The nanobody covers a mixed surface on a DUF4878 domain-containing protein from Ignavibacteria (the sequence may be a single domain of it), where helices meet strands and the C-terminal tail. Every structure and every effect on binding here comes from computer prediction, not experiment.

Target: MKKMISFSLLILFSFTLMKCGSSPGPGDTVKEFFDAAENNNVEAASNLLAPELKTLLGEKKLEKALGEQSKEIKEKGGISDIEIFDEKIEETSATLKFKITYGNGEVKEDKAKLIKTEDGWKIGASK

Starting nanobody: EVQLVESGGGLVQAGGSLRLSCVASGITDNTNVMAWYRQPPGNERDWVATIYVGLTLYADSVKGRFTVSRDNAKNTLYLQMNSLEPEDTATYYCWDYDNDIWGQGTLVTVSS

Predicted complex (target, then binder):
């Protein structure tokens, strides 16, 4: 009787329950943030920010700033492109740079730090 | 380590404009949230503006007159100050929240 073969099958069954690649990465999170901001979806944009950052900036000031950003994006003709580059991803943190091209041809470059939470990547700050 | 150096301060007449610069040197990969603060003579340091992931936030006293921006290629934070008032007289500091580092400050004097 061959009794030693079944342990490999148990590992294989556990592996098949893992979700495959459906969660947004750090770059995707930044793109979602600006998509929400462009559409004046303040709640969606704010939910992509880490909680400690909302506390630092103040939620009322942040909501006002997100509304002003939405207005600015529209005045510049919307977002025509977002490029993510210099992405450095670690187990629980990431840094990246991004370049926004607006419909009127203006360009903005900036950077972000993200932290990984149980709800996915959030735009956060060190401390 | 990160070091910050402000420049661009000076004497200006009310209604005038100045642009402040804050140059960051060292390892800036983790610099994410940056801000401008100011300390009026004989007073405490007050928040002016913050920049974060393209968001700009302003104190009510400067909104519409001041613009914060940054240039990652130059590791430089800017504060464009327009329609300056005597009450804007202060030493202006840049702050890197992520590294908890302050610059040495640059003095702005607005005469009436």
């Amino acid at each position: 009787m061959k009794k030693m073969i079944s342990f490999s099958l148990l590992i294989l069954f556990s592996f098949t329950l893992m979700k495959c690649g459906s969660s947004p990465g750090p770059g995707d999170t930044v793109k979602e943030f600006f998509d929400a901001a462009e559409n004046n979806n303040v709640e969606a944009a704010s939910n992509l920010l880490a909680p400690e950052l909302k506390t630092l900036l103040g939620e009322k000031k942040l909501e006002k700033a997100l509304g002003e950003q939405s207005k600015e994006i529209k005045e510049k003709g919307g977002i025509s492109d977002i490029e993510i580059f210099d992405e450095k991803i670690e187990e629980t943190s990431a840094t990246l740079k991004f370049k926004i091209t607006y419909g009127n041809g203006e360009v903005k470059e900036d950077k972000a730090k993200l932290i990984k939470t149980e709800d996915g990547w959030k735009i956060g700050a060190s401390k | 380590e990160v070091q910050l150096v402000e420049s661009g301060g000076g004497l200006v007449q009310a209604g005038g404009s100045l642009r402040l610069s804050c140059v960051a040197s060292g390892i800036t990969d983790n610099t994410n949230v940056m801000a401008w603060y100011r300390q009026p003579p004989g007073n405490e340091r007050d928040w002016v503006a913050t920049i974060y992931v393209g968001l700009t936030l302003y104190a009510d006293s400067v909104k519409g007159r001041f613009t914060v921006s940054r240039d990652n290629a130059k590791n430089t934070l800017y504060l464009q100050m327009n329609s300056l008032e005597p009450e804007d007289t202060a030493t202006y500091y840049c702050w890197d929240y992520d590294n908890d580092i302050w610059g040495q400050g640059t003095l702005v004097t607005v005469s009436s």

Numbering is sequential along each chain, not an antibody scheme. Substitutions are always in the nanobody, and each mutant is built on and compared with the reference, the best design so far.

Thr31→Ser + Tyr97→His is predicted to bind worse. In CDR1, Ser31 loses threonine's packing and backbone hydrogen bond with target Lys111. In CDR3, His97 keeps target Leu56 but gives up Ala125 and Lys127, perhaps because its smaller ring cannot span them.

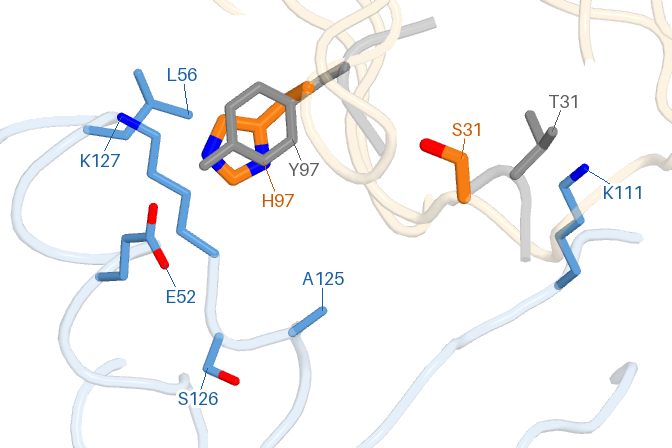
Tyr97→His and Thr31→Ser near target Leu56, Lys111, Ala125 and Lys127, with old side chains gray, new ones orange and target residues blue. Dashes in these pictures mark polar contacts in a single prediction; the discussion ignores those that don't recur across predictions.

With Thr28→Trp + Thr31→Asp + Asp98→Ile, predicted binding is much weaker. Both CDR1 positions lose their backbone hydrogen bonds to target Lys111. Ile98 rests against target Ala125 but drops the hydrogen bond that aspartate makes to the Ser126 backbone.

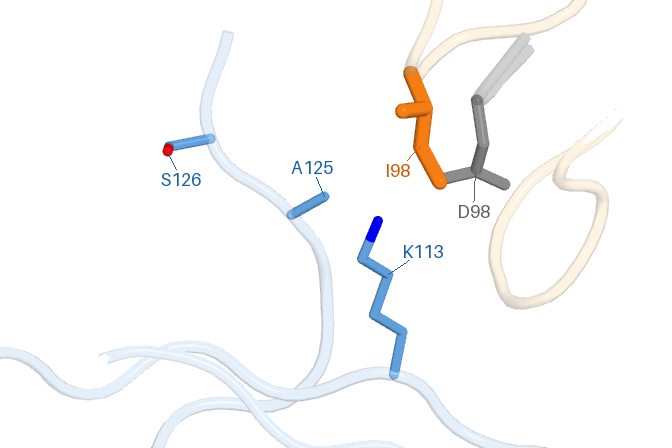
Asp98→Ile beside target Lys113, Ala125 and Ser126.

Thr31→Ser + Thr50→Asn + Gly54→Arg comes out ahead in the prediction and becomes the reference. Ser31 keeps the backbone bond to target Lys111 this time, and in CDR2, Asn50 closes up on target Leu57. Arg54 trades glycine's backbone bonds to target Lys108 and Asp110 for one to Gln69, a salt bridge with Glu72 and packing against Phe34, Phe98 and Lys108. That may outweigh the nearby positive charges, though no single substitution can take the credit.

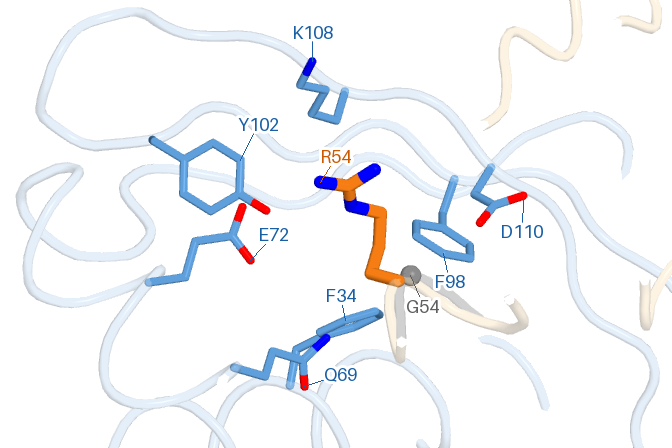
Gly54→Arg among target Phe34, Gln69, Glu72, Phe98 and Lys108.

For Asn50→Leu + Arg54→Glu + Asp98→Ser, the predicted effect is strongly negative. Leu50 still lies against target Leu57. Glu54 pairs with target Lys108, but loses arginine's aromatic packing and sits near the like charge of Asp110. Ser98 gives up the hydrogen bond to target Ser126.

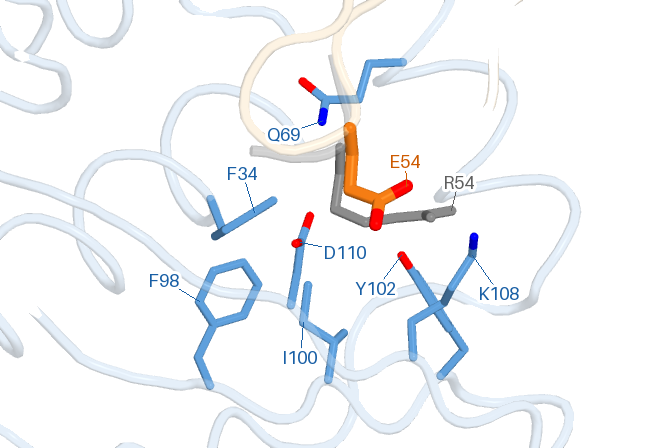
Arg54→Glu near target Phe34, Phe98, Lys108 and Asp110.

Asn32→Leu + Thr56→Lys is predicted to boost binding, so both substitutions carry forward. In the outgoing reference, Asn32 only grazes target Lys111, Ala112 and Lys113, whereas leucine packs against them and Ala125. The long hydrocarbon stems of lysines can suit a nonpolar neighbor. Lys56 makes only glancing contact with target Ala65 and Glu72.

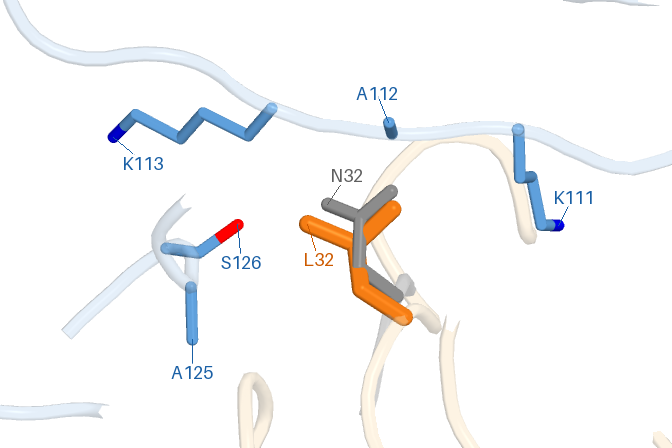
Asn32→Leu against target Lys111, Ala112, Lys113 and Ala125.

Asp29→Gln + Tyr52→Ile + Leu57→Arg falls far behind in the prediction. The model cannot place it reliably, so only the old contacts offer clues. Asp29 is peripheral, but Tyr52 packs against target Leu53, Ala112, Ile123 and Gly124 and hydrogen-bonds to the Lys113 and Gly124 backbones, which isoleucine's side chain cannot do. Arginine would also put positive charge where the nanobody's Leu57 meets target Leu57, Lys61 and Ala65.

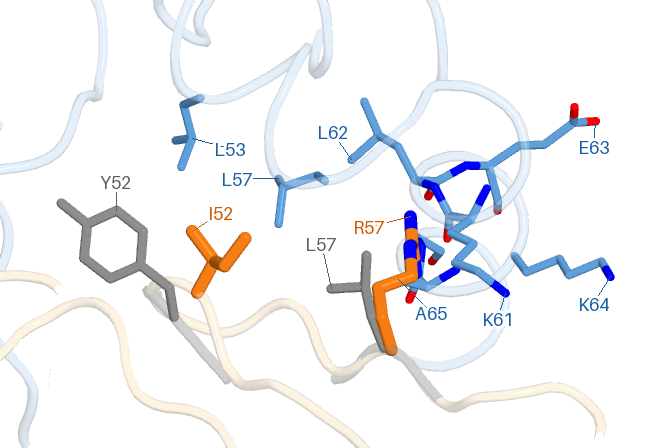
Tyr52→Ile and Leu57→Arg, laid onto the reference pose, near target Leu53, Leu57, Lys61 and Ala65.

Arg54→Tyr + Leu55→Ile + Asp100→Gly is predicted to bind much worse. Tyr54 still reaches target Phe34 and bonds to the Glu109 backbone, but the Glu72 salt bridge goes. Ile55 keeps target Phe33 and Leu66 and adds Leu62, while losing Ala65 and Gln69. Gly100 removes a CDR3 salt bridge to target Lys127.

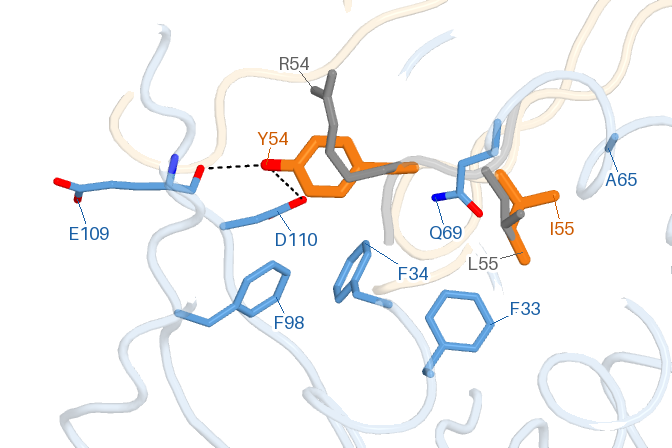
Arg54→Tyr and Leu55→Ile near target Phe33, Phe34, Ala65, Gln69 and Glu109.

Leu32→Asp + Arg54→Trp sharply diminishes predicted binding. Asp32 forms a salt bridge with target Lys113 but stops packing against Lys111 and Ala112. Trp54 nestles among target Phe33, Phe34, Phe98 and Ile123, at the cost of arginine's polar contacts. The nanobody's Tyr52 also loses its backbone bond to Lys113, so the new contacts may disturb existing ones.

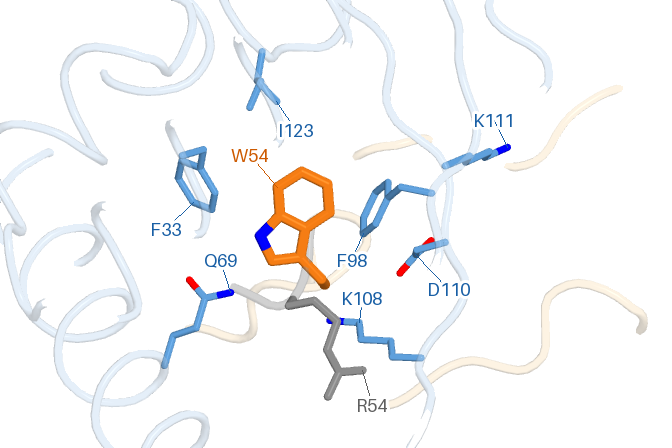
Arg54→Trp near target Phe33, Gln69, Phe98 and Ile123.

With Leu32→Tyr + Arg54→Gly, predicted binding is stronger, and this mutant takes over as the reference. Tyr32 covers target Lys111, Ala112 and Lys113. The restored Gly54 hardly touches the target, yet Ser31 regains its backbone bond to target Lys111, Val53 picks up Ile123 and Leu55 picks up Leu62. Removing arginine may let CDR2 settle, although its effect cannot be separated from the tyrosine's.

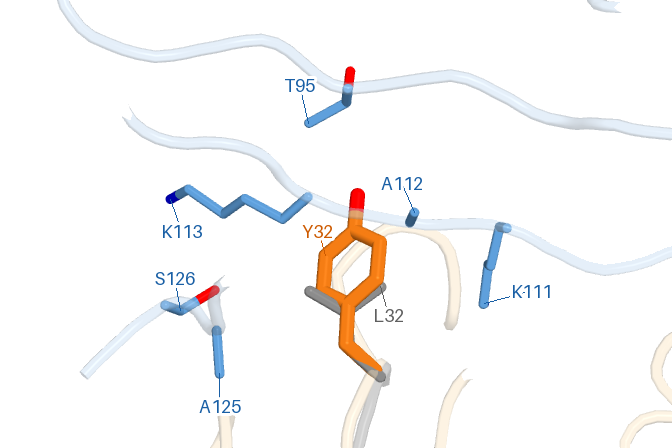
Leu32→Tyr over target Lys111, Ala112 and Lys113.

Leu55→Thr + Leu57→Tyr comes out far behind in the prediction. Thr55 hydrogen-bonds to target Gln69 but leaves Phe33, Leu62 and Leu66, probably too short and polar for that hydrophobic patch. Tyr57 keeps leucine's partners and adds target Leu62, while neighboring Tyr58 loses its backbone bond to target Lys61.

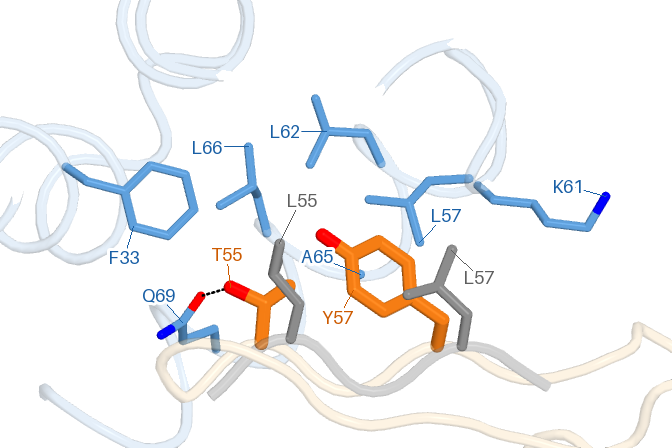
Leu55→Thr and Leu57→Tyr near target Phe33, Lys61, Leu62, Leu66 and Gln69.

The predicted effect of Tyr32→Asn + Asp100→Glu is negative. Asn32 holds only target Lys113, and Ser31's backbone bond to Lys111 disappears. Either acid at position 100 just brushes target Lys127, so the lost ring is the likelier cause.

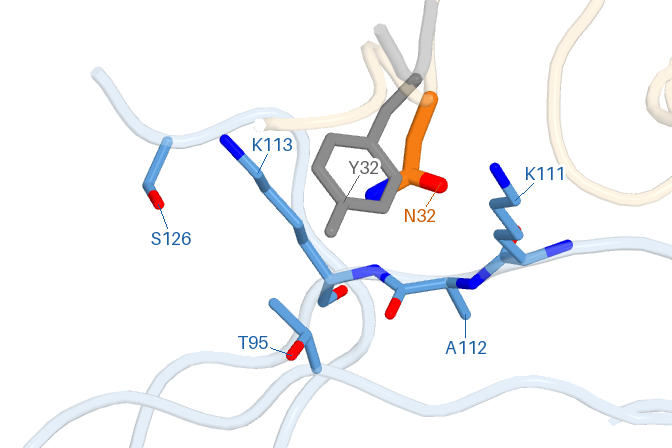
Tyr32→Asn beside target Lys111, Ala112 and Lys113.

Tyr32→Glu + Leu55→Asn + Ala59→Leu is predicted to bind far worse, and no dependable pose emerges. Ala59 has little contact to lose. Polar replacements for both Tyr32 and Leu55 plausibly strip packing from the target's strand and helices at once.

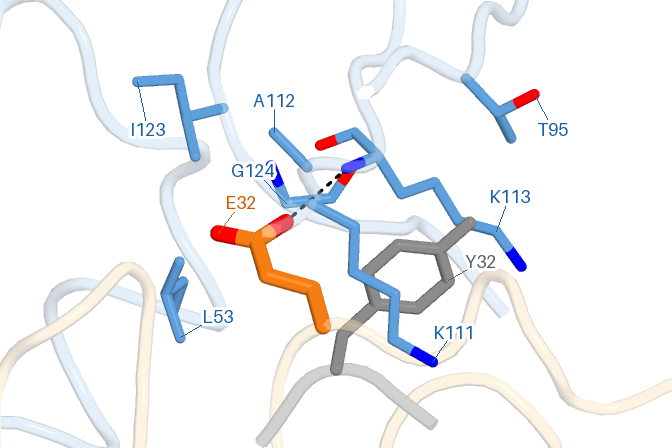
Tyr32→Glu near target Lys111, Ala112 and Lys113.

For Val33→Asp + Ala59→Ser, predicted binding is much weaker. Valine rests on target Leu56, while aspartate finds no stable partner, and the nanobody's Tyr52 loses its bond to the Gly124 backbone. Position 59 still only skims target Lys61, which points to the charge beside a leucine as the likely problem.

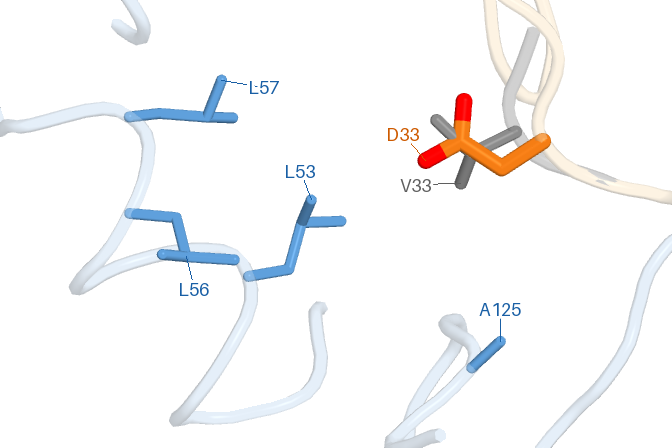
Val33→Asp near target Leu53, Leu56 and Leu57.

Tyr52→Lys + Asp98→Leu is predicted to diminish binding severely, leaving the pose unresolved. Lysine removes the ring that packs against target Leu53 and Ile123, and leucine's side chain cannot replace aspartate's hydrogen bonds to Ser126. Either loss could be responsible.

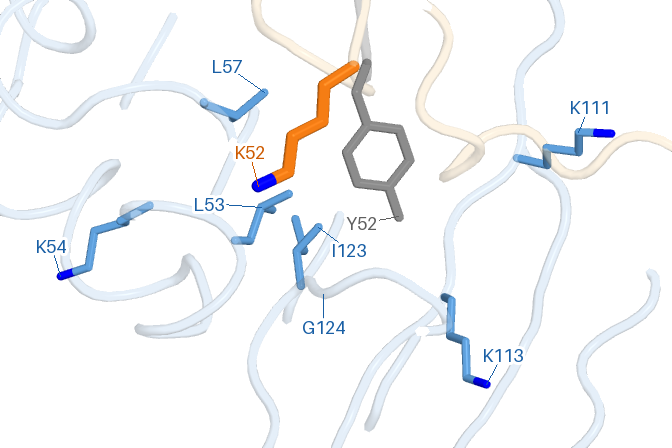
Tyr52→Lys, laid onto the reference pose, near target Leu53, Lys113, Ile123 and Gly124.

Val33→Trp + Val53→Trp + Lys56→Ile lands well behind in the prediction. Both tryptophans touch more of the target than the valines do, with Trp33 adding Leu53 and Leu57 and Trp53 adding Phe34, Phe98 and Asp110. However, the nanobody's Leu55 slips off target Phe33 and Gln69, suggesting crowding. Ile56 also removes the salt bridge that Lys56 makes with target Glu72 in this reference.

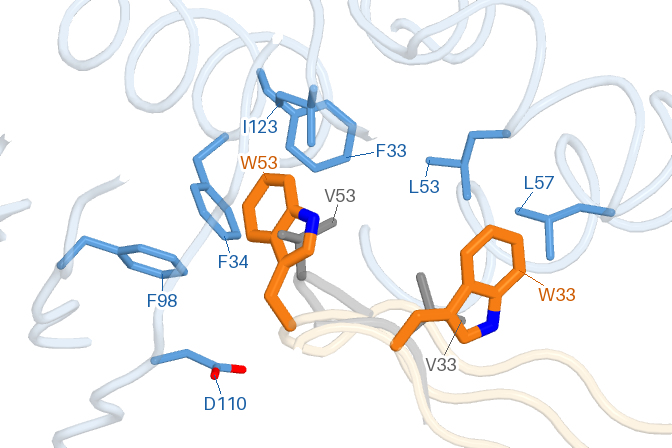
Val53→Trp and Val33→Trp among target Phe33, Phe34, Leu53, Leu57 and Phe98.

Asn30→Asp + Tyr32→Thr + Val33→Leu leaves predicted binding about level, and the reference stays. Thr32 keeps target Lys111 and Ala112, Asp30 takes up Lys113, and Leu33 shifts from target Leu56 to Ala125. New salt bridges from the nanobody's Asp29 to target Lys97 and Asp98 to Lys113 may offset the lost ring.

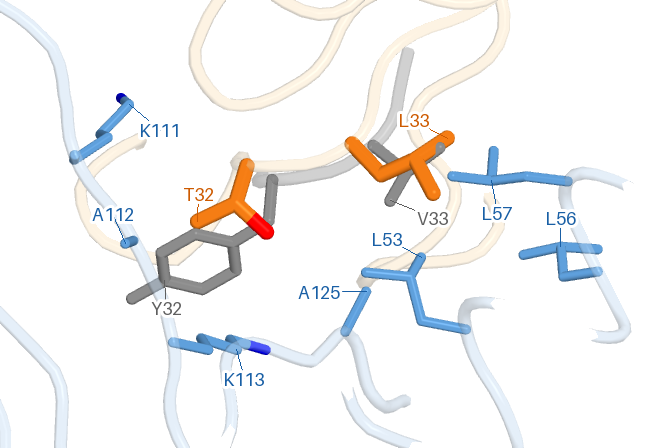
Tyr32→Thr and Val33→Leu near target Leu56, Lys111, Ala112 and Ala125.

Tyr32→Gln + Asn50→Thr + Gly54→Gln is predicted to bind worse. Gln32 bonds to the backbone of target Ala112 and Lys113 but leaves Lys111, and Thr50 draws back from target Leu57. Gln54 reaches target Phe34, Lys108 and Asp110, while Val53 loses its backbone bond to Gln69. With gains and losses mixed, the contacts do not settle the cause.

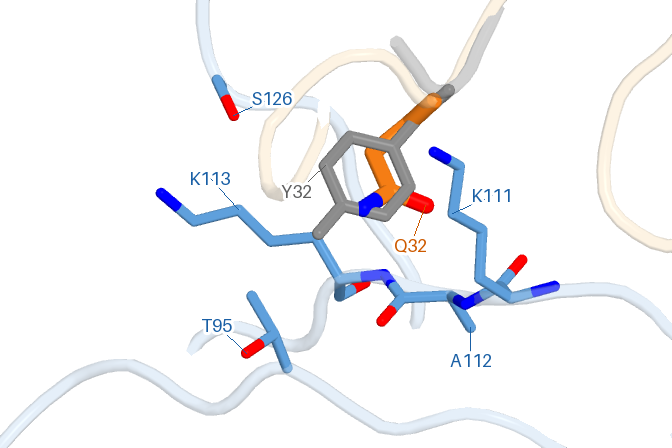
Tyr32→Gln beside target Lys111, Ala112 and Lys113.

The best design overall is the reference reached with Leu32→Tyr + Arg54→Gly. It differs from the start by Thr31→Ser + Asn32→Tyr + Thr50→Asn + Thr56→Lys, has a confidently modelled interface and is predicted to bind far better.

Final nanobody: EVQLVESGGGLVQAGGSLRLSCVASGITDNSYVMAWYRQPPGNERDWVANIYVGLKLYADSVKGRFTVSRDNAKNTLYLQMNSLEPEDTATYYCWDYDNDIWGQGTLVTVSS

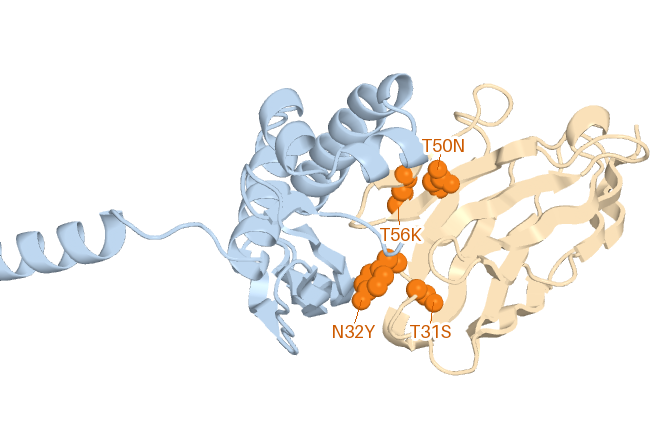
The whole final complex, with the target pale blue, the nanobody pale orange and side chains that differ from the start as orange spheres.

On this target, the predictions favor a snug hydrophobic CDR2. Tyr52 supplies a ring for target Leu53 and Ile123 along with hydrogen bonds to the backbone, while Val53, Leu55 and the nanobody's Leu57 cover target Phe33 and the helical face from Leu57 to Gln69. Around them, Asn50 contacts target Leu57 and Lys56 pairs with Glu72. In CDR1, they favor a side chain at 32 that packs along target Lys111 to Lys113, such as tyrosine or leucine, and a modest nonpolar one at 33. In CDR3, Tyr97 spans target Leu56 and the tail, and Asp98 hydrogen-bonds to Ser126. Glycine suffices at 54, where arginine is also tolerated.

The predictions disfavor mutants with acids at 32 or 33, polar residues at 55, replacements for Tyr52 or Asp98, or large aromatics at 33, 53 or 54. These substitutions all come in combinations, so treat them as trends, and check whether any added contact displaces one the design already has.